# Nanobody design against a Bacteroidota lipocalin-like domain-containing protein

Target sequence: MLKSRYLLIPCVILMCACGIGTNDPIIGKWQVVKEVNKIKDAKIDTTTIKISNFTYNQFNFKTAKNLEITTKAKKSSYDYSINDRVLRFVADGKTTHYGIQKVDQDSLVLYREENWANTIRISSTLYFKKVE

Starting nanobody, numbered sequentially along the chain: QVQLQESGGGLVQAGGSLRLSCAASGSTDDIVWMGWYRQAPGKEREQVAGIFITGTTEYADSVKGRFTISRDNDTVYLQMNSLKPEDTAVYYCAAEPFNWILASGRYRYWGQGTQVTVSS

In silico complex, binder last:
């Protein structure tokens, strides 16, 4: 029998209200200047690396809670949160998680990783520069 | 937007061989896996074989040792040897891209299918 119990503290509501402020360096528009995509296949011990310089992909943190993402195909808006250097938002019913590896006035580096299959790990590192 | 076109199906005697092909076209740069499914009348669609962009392959137990999947650029092949009547099905090509920017739900493109019939 499973005996694990979760104790959720009511303070979770207060913690969820503590997003980033409007003076956070991440606020504003960011242009992707390099994307490093990796496919690691543990079964054959290989890593395939694709490096792309994109002029189409932008992340615009318009407010402390609204993120706009522009790709070649479309522009979309999401409600986002940042906690413990993890950016989260929901796209097409799935939560997207990015680790914030670096953020200052001029640079932003985001990283995400996903298990595709038992032996296949896929990752993306996005390097941004501030637009203006 | 990926389009998949299967070919190579047909009628074959038990013990015979067929080779299926599936050509992918359109936005193929993001495809990280291609494979074959089959559906016999009255049964659910099942995976037969798959190949990752890295070259790793996978097979259903029922076809191991008889079927071989391979890839040449945006075309995948399924070499089917020692065919049995129970291999009779519509065979579908499938492809899965990876969304490098968004963690959208996993997406699978399907071909229209090609009939394989194995007579006793």
């Amino acid at each position: 029998m499973l005996k694990s119990r979760y104790l959720l503290i009511p303070c979770v509501i207060l913690m969820c209200a503590c997003g980033i402020g409007t003076n956070d360096p991440i606020i504003g528009k960011w242009q992707v200047v390099k994307e490093v995509n990796k496919i690691k296949d543990a079964k054959i011990d290989t890593t395939t690396i694709k490096i792309s310089n994109f002029t189409y992909n932008q992340f615009n943190f318009k407010t402390a809670k609204n993120l706009e993402i522009t790709t070649k195909a479309k522009k979309s808006s999401y409600d986002y949160s940042i906690n413990d250097r993890v950016l989260r938002f929901v796209a097409d019913g799935k939560t997207t998680h990015y680790g914030i590896q670096k953020v200052d006035q001029d640079s932003l580096v985001l990283y995400r990783e996903e298990n595709w299959a038992n032996t296949i790990r896929i990752s993306s590192t996005l390097y941004f520069k501030k637009v203006e | 937007q990926v389009q998949l076109q299967e070919s190579g199906g047909g009628l074959v005697q038990a013990g015979g061989s067929l080779r299926l092909s599936c050509a992918a076209s359109g936005s193929t740069d993001d495809i990280v896996w291609m494979g074959w499914y089959r559906q016999a009348p009255g049964k659910e669609r099942e995976q037969v074989a798959g190949i990752f962009i890295t070259g790793t392959t996978e097979y259903a137990d029922s076809v191991k040792g008889r079927f071989t999947i391979s890839r040449d650029n945006d075309t995948v092949y399924l070499q089917m040897n020692s065919l049995k009547p129970e291999d009779t099905a519509v065979y579908y090509c499938a492809a899965e891209p990876f969304n490098w920017i968004l963690a959208s739900g996993r997406y699978r493109y399907w071909g229209q299918g090609t009939q394989v019939t194995v007579s006793s």

All structures and outcomes here were computed from models of the binding interface, and none was measured.

## CDR3 along the target's strands

The first candidate carried F98W in the nanobody's CDR3, where the phenylalanine lay against target E114, W116 and I122. For this variant, predicted binding was on par with the baseline, which remained the starting design. The tryptophan kept I122 but otherwise faced target N37, K38, I39 and K50, apparently trading one surface for another of similar value.

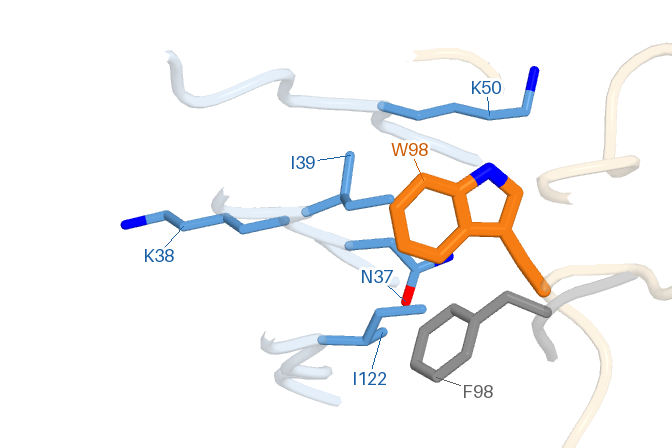
F98W beside target N37, K38, I39, K50 and I122, with the old side chain in gray, the new one in orange and target residues in blue. The close-ups each come from a single predicted structure, whose polar contacts are dashed; the discussion ignores those that don't recur across predictions.

P97I and W100F came together. Binder P97 only grazed target W116, while W100 rested on target N37 and I122. The model expected binding to hold, and neither mutation was kept. I97 remained marginal, while F100 retained both neighbors, reached target S124 and made backbone hydrogen bonds to target Y98 and R112. A smaller aromatic ring seemed adequate in this pose.

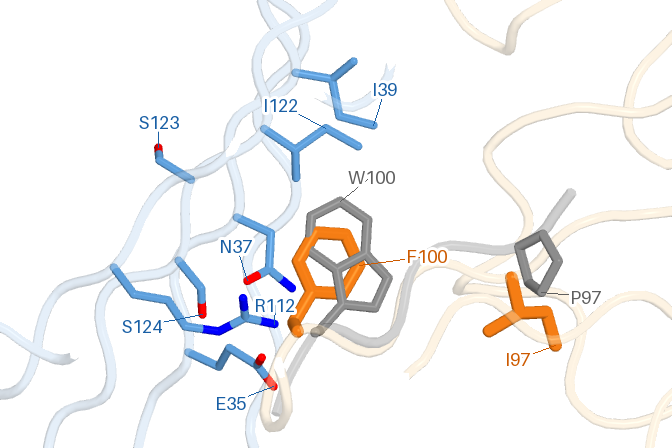
W100F and P97I, with target residues including N37, R112, I122 and S124.

The next candidate paired A103Q with G105P. The alanine touched target T96 and hydrogen-bonded to it through the backbone, and the glycine brushed target K94. The variant seemed, in the model, to bind less strongly than the baseline and was dropped. Q103 lay against target R112 instead, and P105 had no lasting contact. Proline restricts the backbone and may have strained the loop, but the mutations were not tested separately.

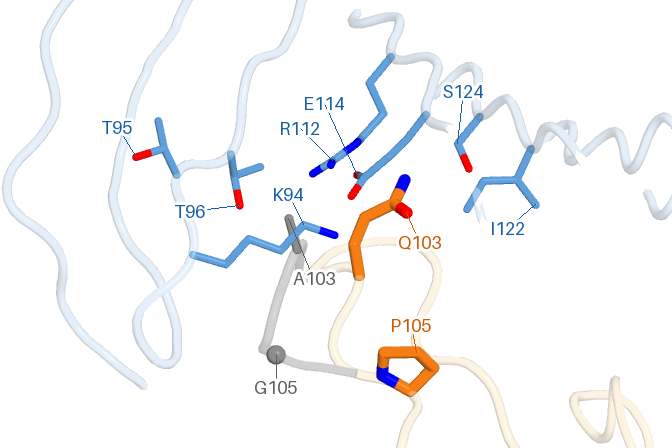
A103Q and G105P, with target residues including K94, T96 and R112.

S104W replaced a serine that touched and hydrogen-bonded to target D92. The computed verdict was neutral, so the serine stayed. The tryptophan covered target A91 and D92 without the hydrogen bond, and the added surface may simply have offset that loss.

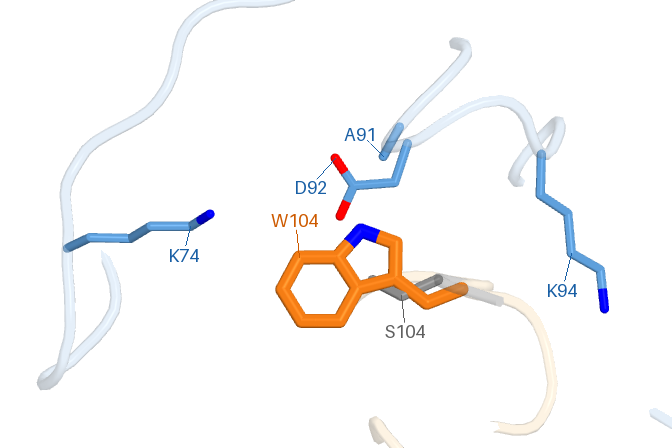
S104W near target K74, A91, D92 and K94.

Binder R106 lay along target W116 and hydrogen-bonded to its backbone. Given R106F, the model expected unaltered binding, and the baseline stood. The phenylalanine found no stable partner, which suggested that the arginine's contacts had contributed little.

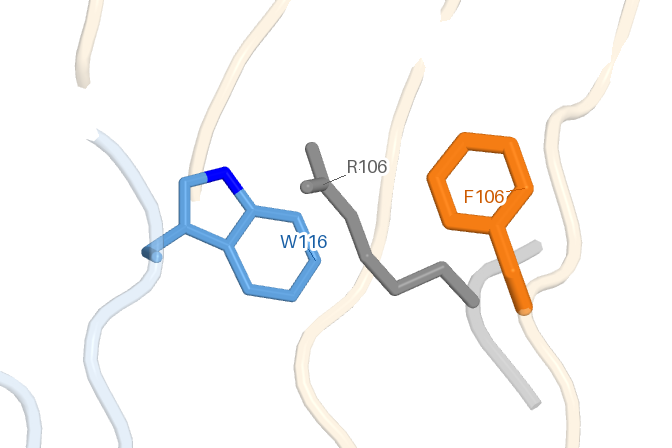
R106F with target W116.

## CDR2 and the tip of CDR3

F52W enlarged a CDR2 ring that sat against target W116, A117 and I120. Expected binding was level with the baseline's, and the mutation was set aside. W52 met the same residues, while binder V32 lost touch with target W116 and CDR3 picked up contacts elsewhere. This nonpolar patch appeared to accept either ring.

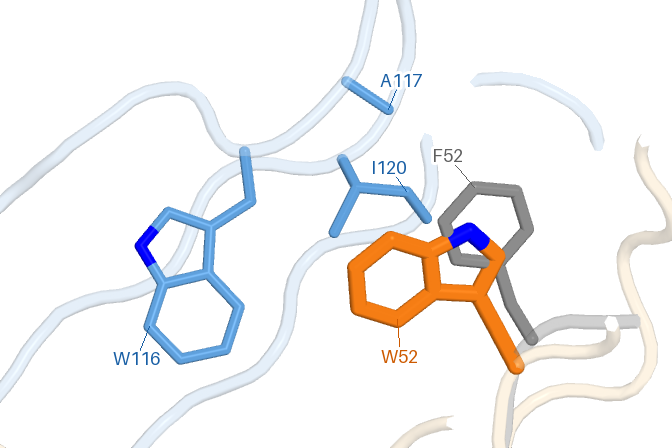
F52W against target W116, A117 and I120.

I101V and A103G trimmed the CDR3 tip. I101 touched target N57, F59 and L126, with a backbone hydrogen bond to target Y98, and A103 met target T96. The model expected binding to hold, and the baseline did not change. V101 kept only N57 and F59, and G103 had no regular contact. The contacts did not explain why these losses were tolerated, but the result argued against blaming the A103Q/G105P decline on losing T96 alone.

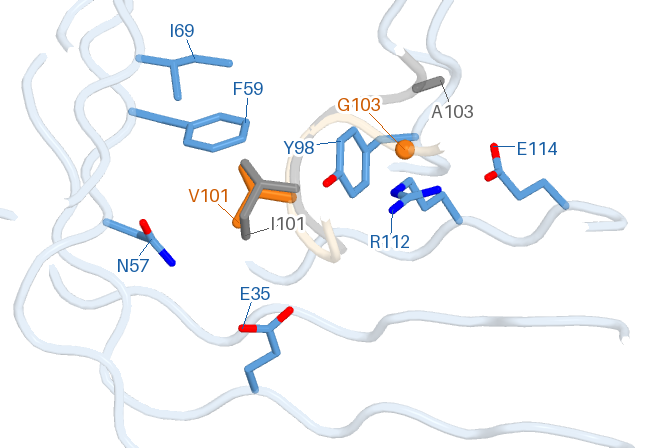
I101V and A103G, with target residues including N57, F59, I69 and Y98.

S104G removed the serine side chain that bonded to target D92. The modelled variant appeared to bind more strongly and became the baseline. Its pose shifted, and the backbone of G104 hydrogen-bonded to target K74. Binder W33 reached target W116, F98 made a backbone bond to target R112, and N99 bonded to target E35, although some earlier contacts disappeared. Since tryptophan here had made no difference, glycine's backbone freedom may have let the loop settle more favorably.

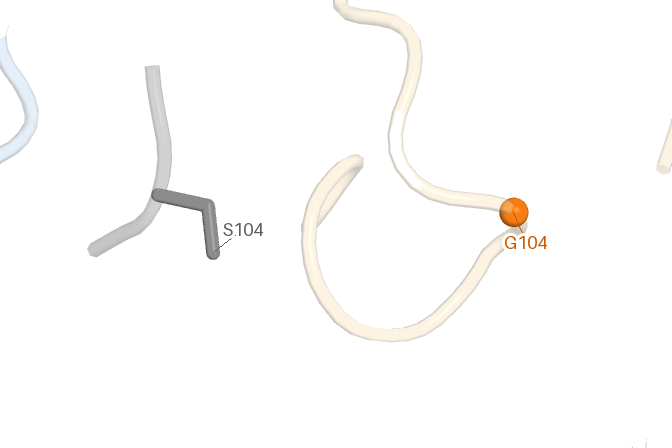
S104G, with the old binder laid onto the new pose and no target residue close enough to draw.

## The edge at target D41

T54N and N99V were made on the S104G baseline. Binder T54 touched target I39 and D41 and hydrogen-bonded to D41, while N99 hydrogen-bonded to target E35, Y98 and S124. The predicted verdict was a large loss, and both were discarded. The pose moved: N54 kept the D41 bond but left I39 for target K43 and I120, and binder T56 lost its own bond to D41. Valine has no side-chain hydrogen-bonding group, and V99 made no steady contact. Either disruption could have been costly.

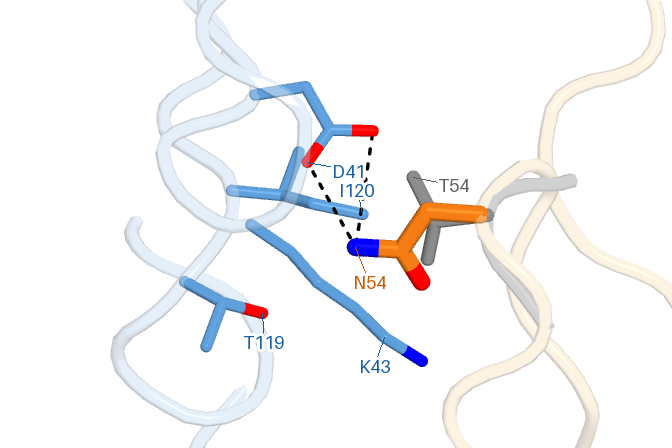
T54N near target D41, K43, T119 and I120, with the old binder laid onto the new pose.

Another candidate combined T54N, at the same I39 and D41 contact, with R106Y, where the arginine now only skimmed target D92. The model expected binding to fall sharply, and the baseline was retained. Y106 stayed peripheral. N54 bonded to target D41 and T119, but its I39 contact and the bond from binder T56 were again missing. This repetition cast suspicion on T54N, though it was never tested alone. Threonine's methyl and hydroxyl may suit a spot where an isoleucine adjoins an aspartate.

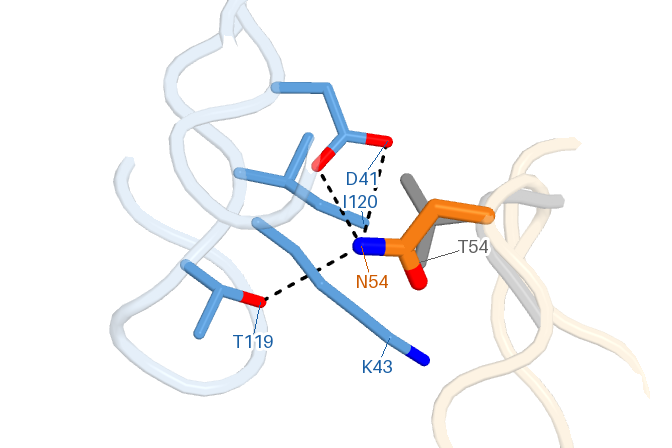
T54N from the T54N/R106Y candidate, near target D41, K43, T119 and I120.

## Around target I39, E114 and I122

F98H changed a ring that, in the shifted pose, lay across target N37, K38, I39 and I122 while its backbone bonded to target R112. Predicted binding was weaker than the baseline's, so phenylalanine stayed. Histidine kept only I122. Together with the earlier tolerance of tryptophan, this suggested a need for a large, mostly nonpolar ring.

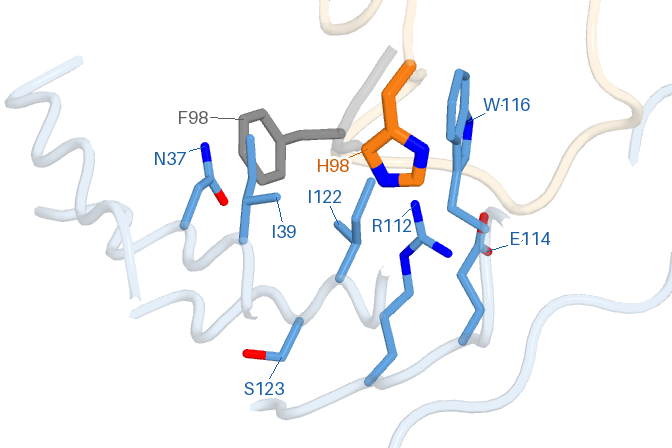
F98H, with target residues including N37, I39, R112 and I122.

E96R reversed the charge of a binder residue resting against target W116. The computed verdict was a gain, and the mutation joined S104G in the baseline. The arginine kept W116 and formed a salt bridge with target E114, which binder Y107 now also touched and hydrogen-bonded to. A positive side chain probably suited this acidic neighbor better than glutamate had, even though binder N99 lost its bond to target E35.

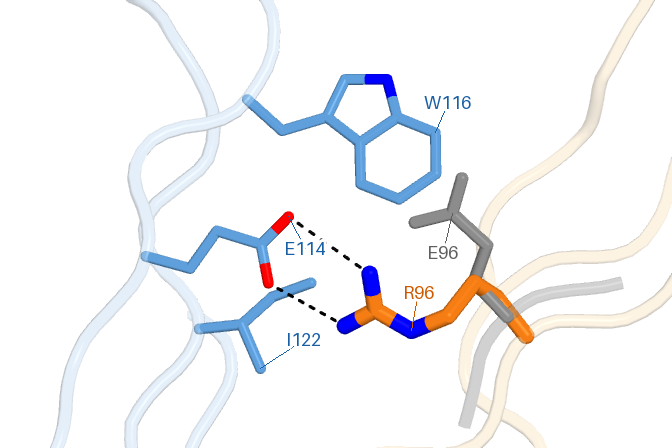
E96R beside target E114, W116 and I122.

T56A and Y107M each removed a hydroxyl. Binder T56 hydrogen-bonded to target D41, and Y107 lay against target K94 and E114, bonding to E114 and, through its backbone, to target D92. Given the pair, the model expected diminished binding, and neither was adopted. A56 scarcely reached D41, M107 kept only K94, and binder R96 sat near the like-charged target R112. Lost bonds to the acidic residues were a plausible cause, with each mutation's share unknown.

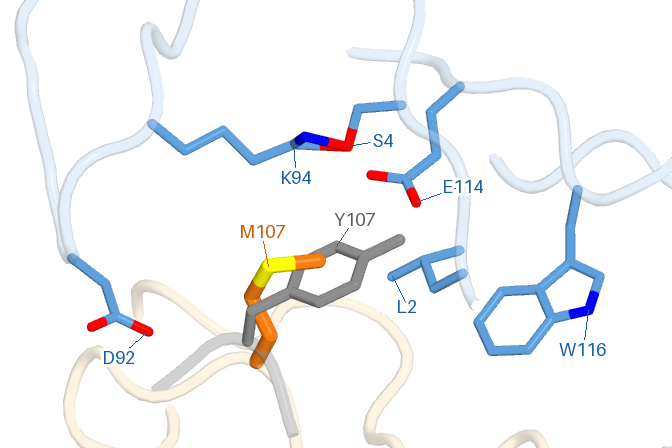
Y107M, with target residues including D92, K94, E114 and W116.

I53V and F98D both altered residues touching target I39, with F98 also covering target N37, K38 and I122. The variant appeared in the prediction to bind less strongly than the baseline and was dropped. V53 hardly reached I39, and binder F52 and T54 lost it too. D98 kept N37 and formed a salt bridge with target K50. The charge pair seemed unable to replace the lost nonpolar contact, in keeping with F98H, though I53V may have contributed.

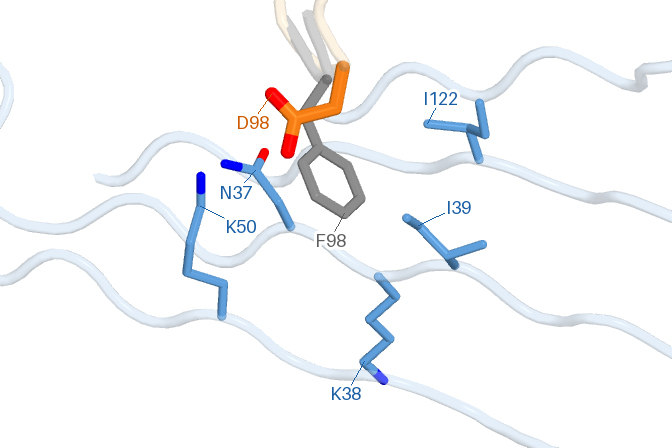
F98D near target N37, K38, I39, K50 and I122.

V32F and I101W enlarged residues in CDR1 and CDR3. V32 touched target I39 and I122, and I101 by now lay against target F89, T96, Y98 and R112. Predicted binding rose, and both mutations entered the baseline. F32 added target W116 to the valine's contacts. W101 settled among target N57, F59, I69, T71 and L126 and hydrogen-bonded to target Y98, while binder W100 gained target T96. The larger rings probably covered these largely nonpolar surfaces more fully, but neither could be credited alone.

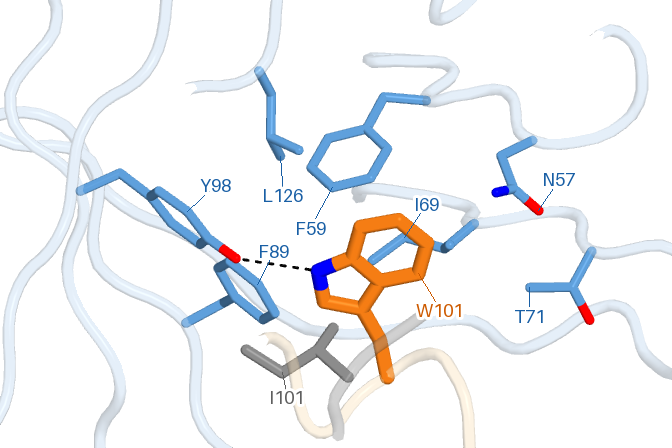
I101W among target N57, F59, I69, T71, F89, Y98 and L126.

## The whole interface

The best design combined V32F, E96R, I101W and S104G. It was predicted to bind far better than the starting nanobody, and its interface was modelled with confidence.

Final sequence: QVQLQESGGGLVQAGGSLRLSCAASGSTDDIFWMGWYRQAPGKEREQVAGIFITGTTEYADSVKGRFTISRDNDTVYLQMNSLKPEDTAVYYCAARPFNWWLAGGRYRYWGQGTQVTVSS

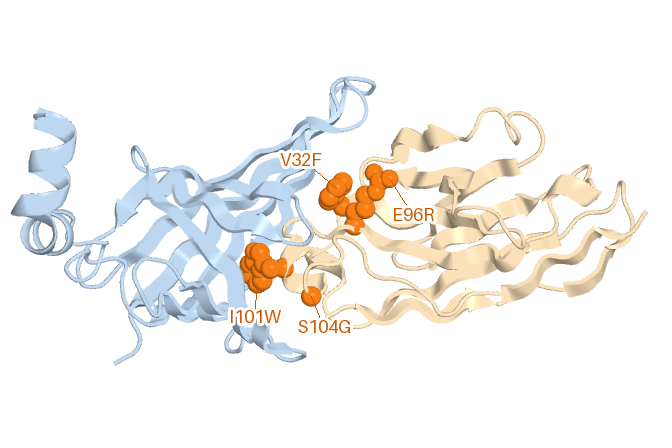
The final complex, with the target in pale blue, the binder in pale orange and side chains that differ from the start as orange spheres.

The predictions favored nonpolar cover over target I39, W116 and I122, supplied by aromatic rings at binder positions 32, 52 and 98, with I53 alongside. At the CDR3 tip, the favored design placed W100 against target Y78, F89, A91 and T96, and W101 by target F59, I69 and L126. Glycine was preferred at binder 104, probably for flexibility. Arginine was preferred at 96, although its salt bridge to target E114 was not evident in the final model.

The predictions also favored keeping the binder's polar contacts: T54 and T56 at target D41, N99 at target E35, Y98 and S124, and Y107 near target K94. That evidence came from paired mutations and was less certain. They disfavored smaller polar residues at binder 98, both candidates carrying T54N, and the A103Q/G105P pair. Extra bulk alone at binder 52, 98 or 104 brought no predicted benefit.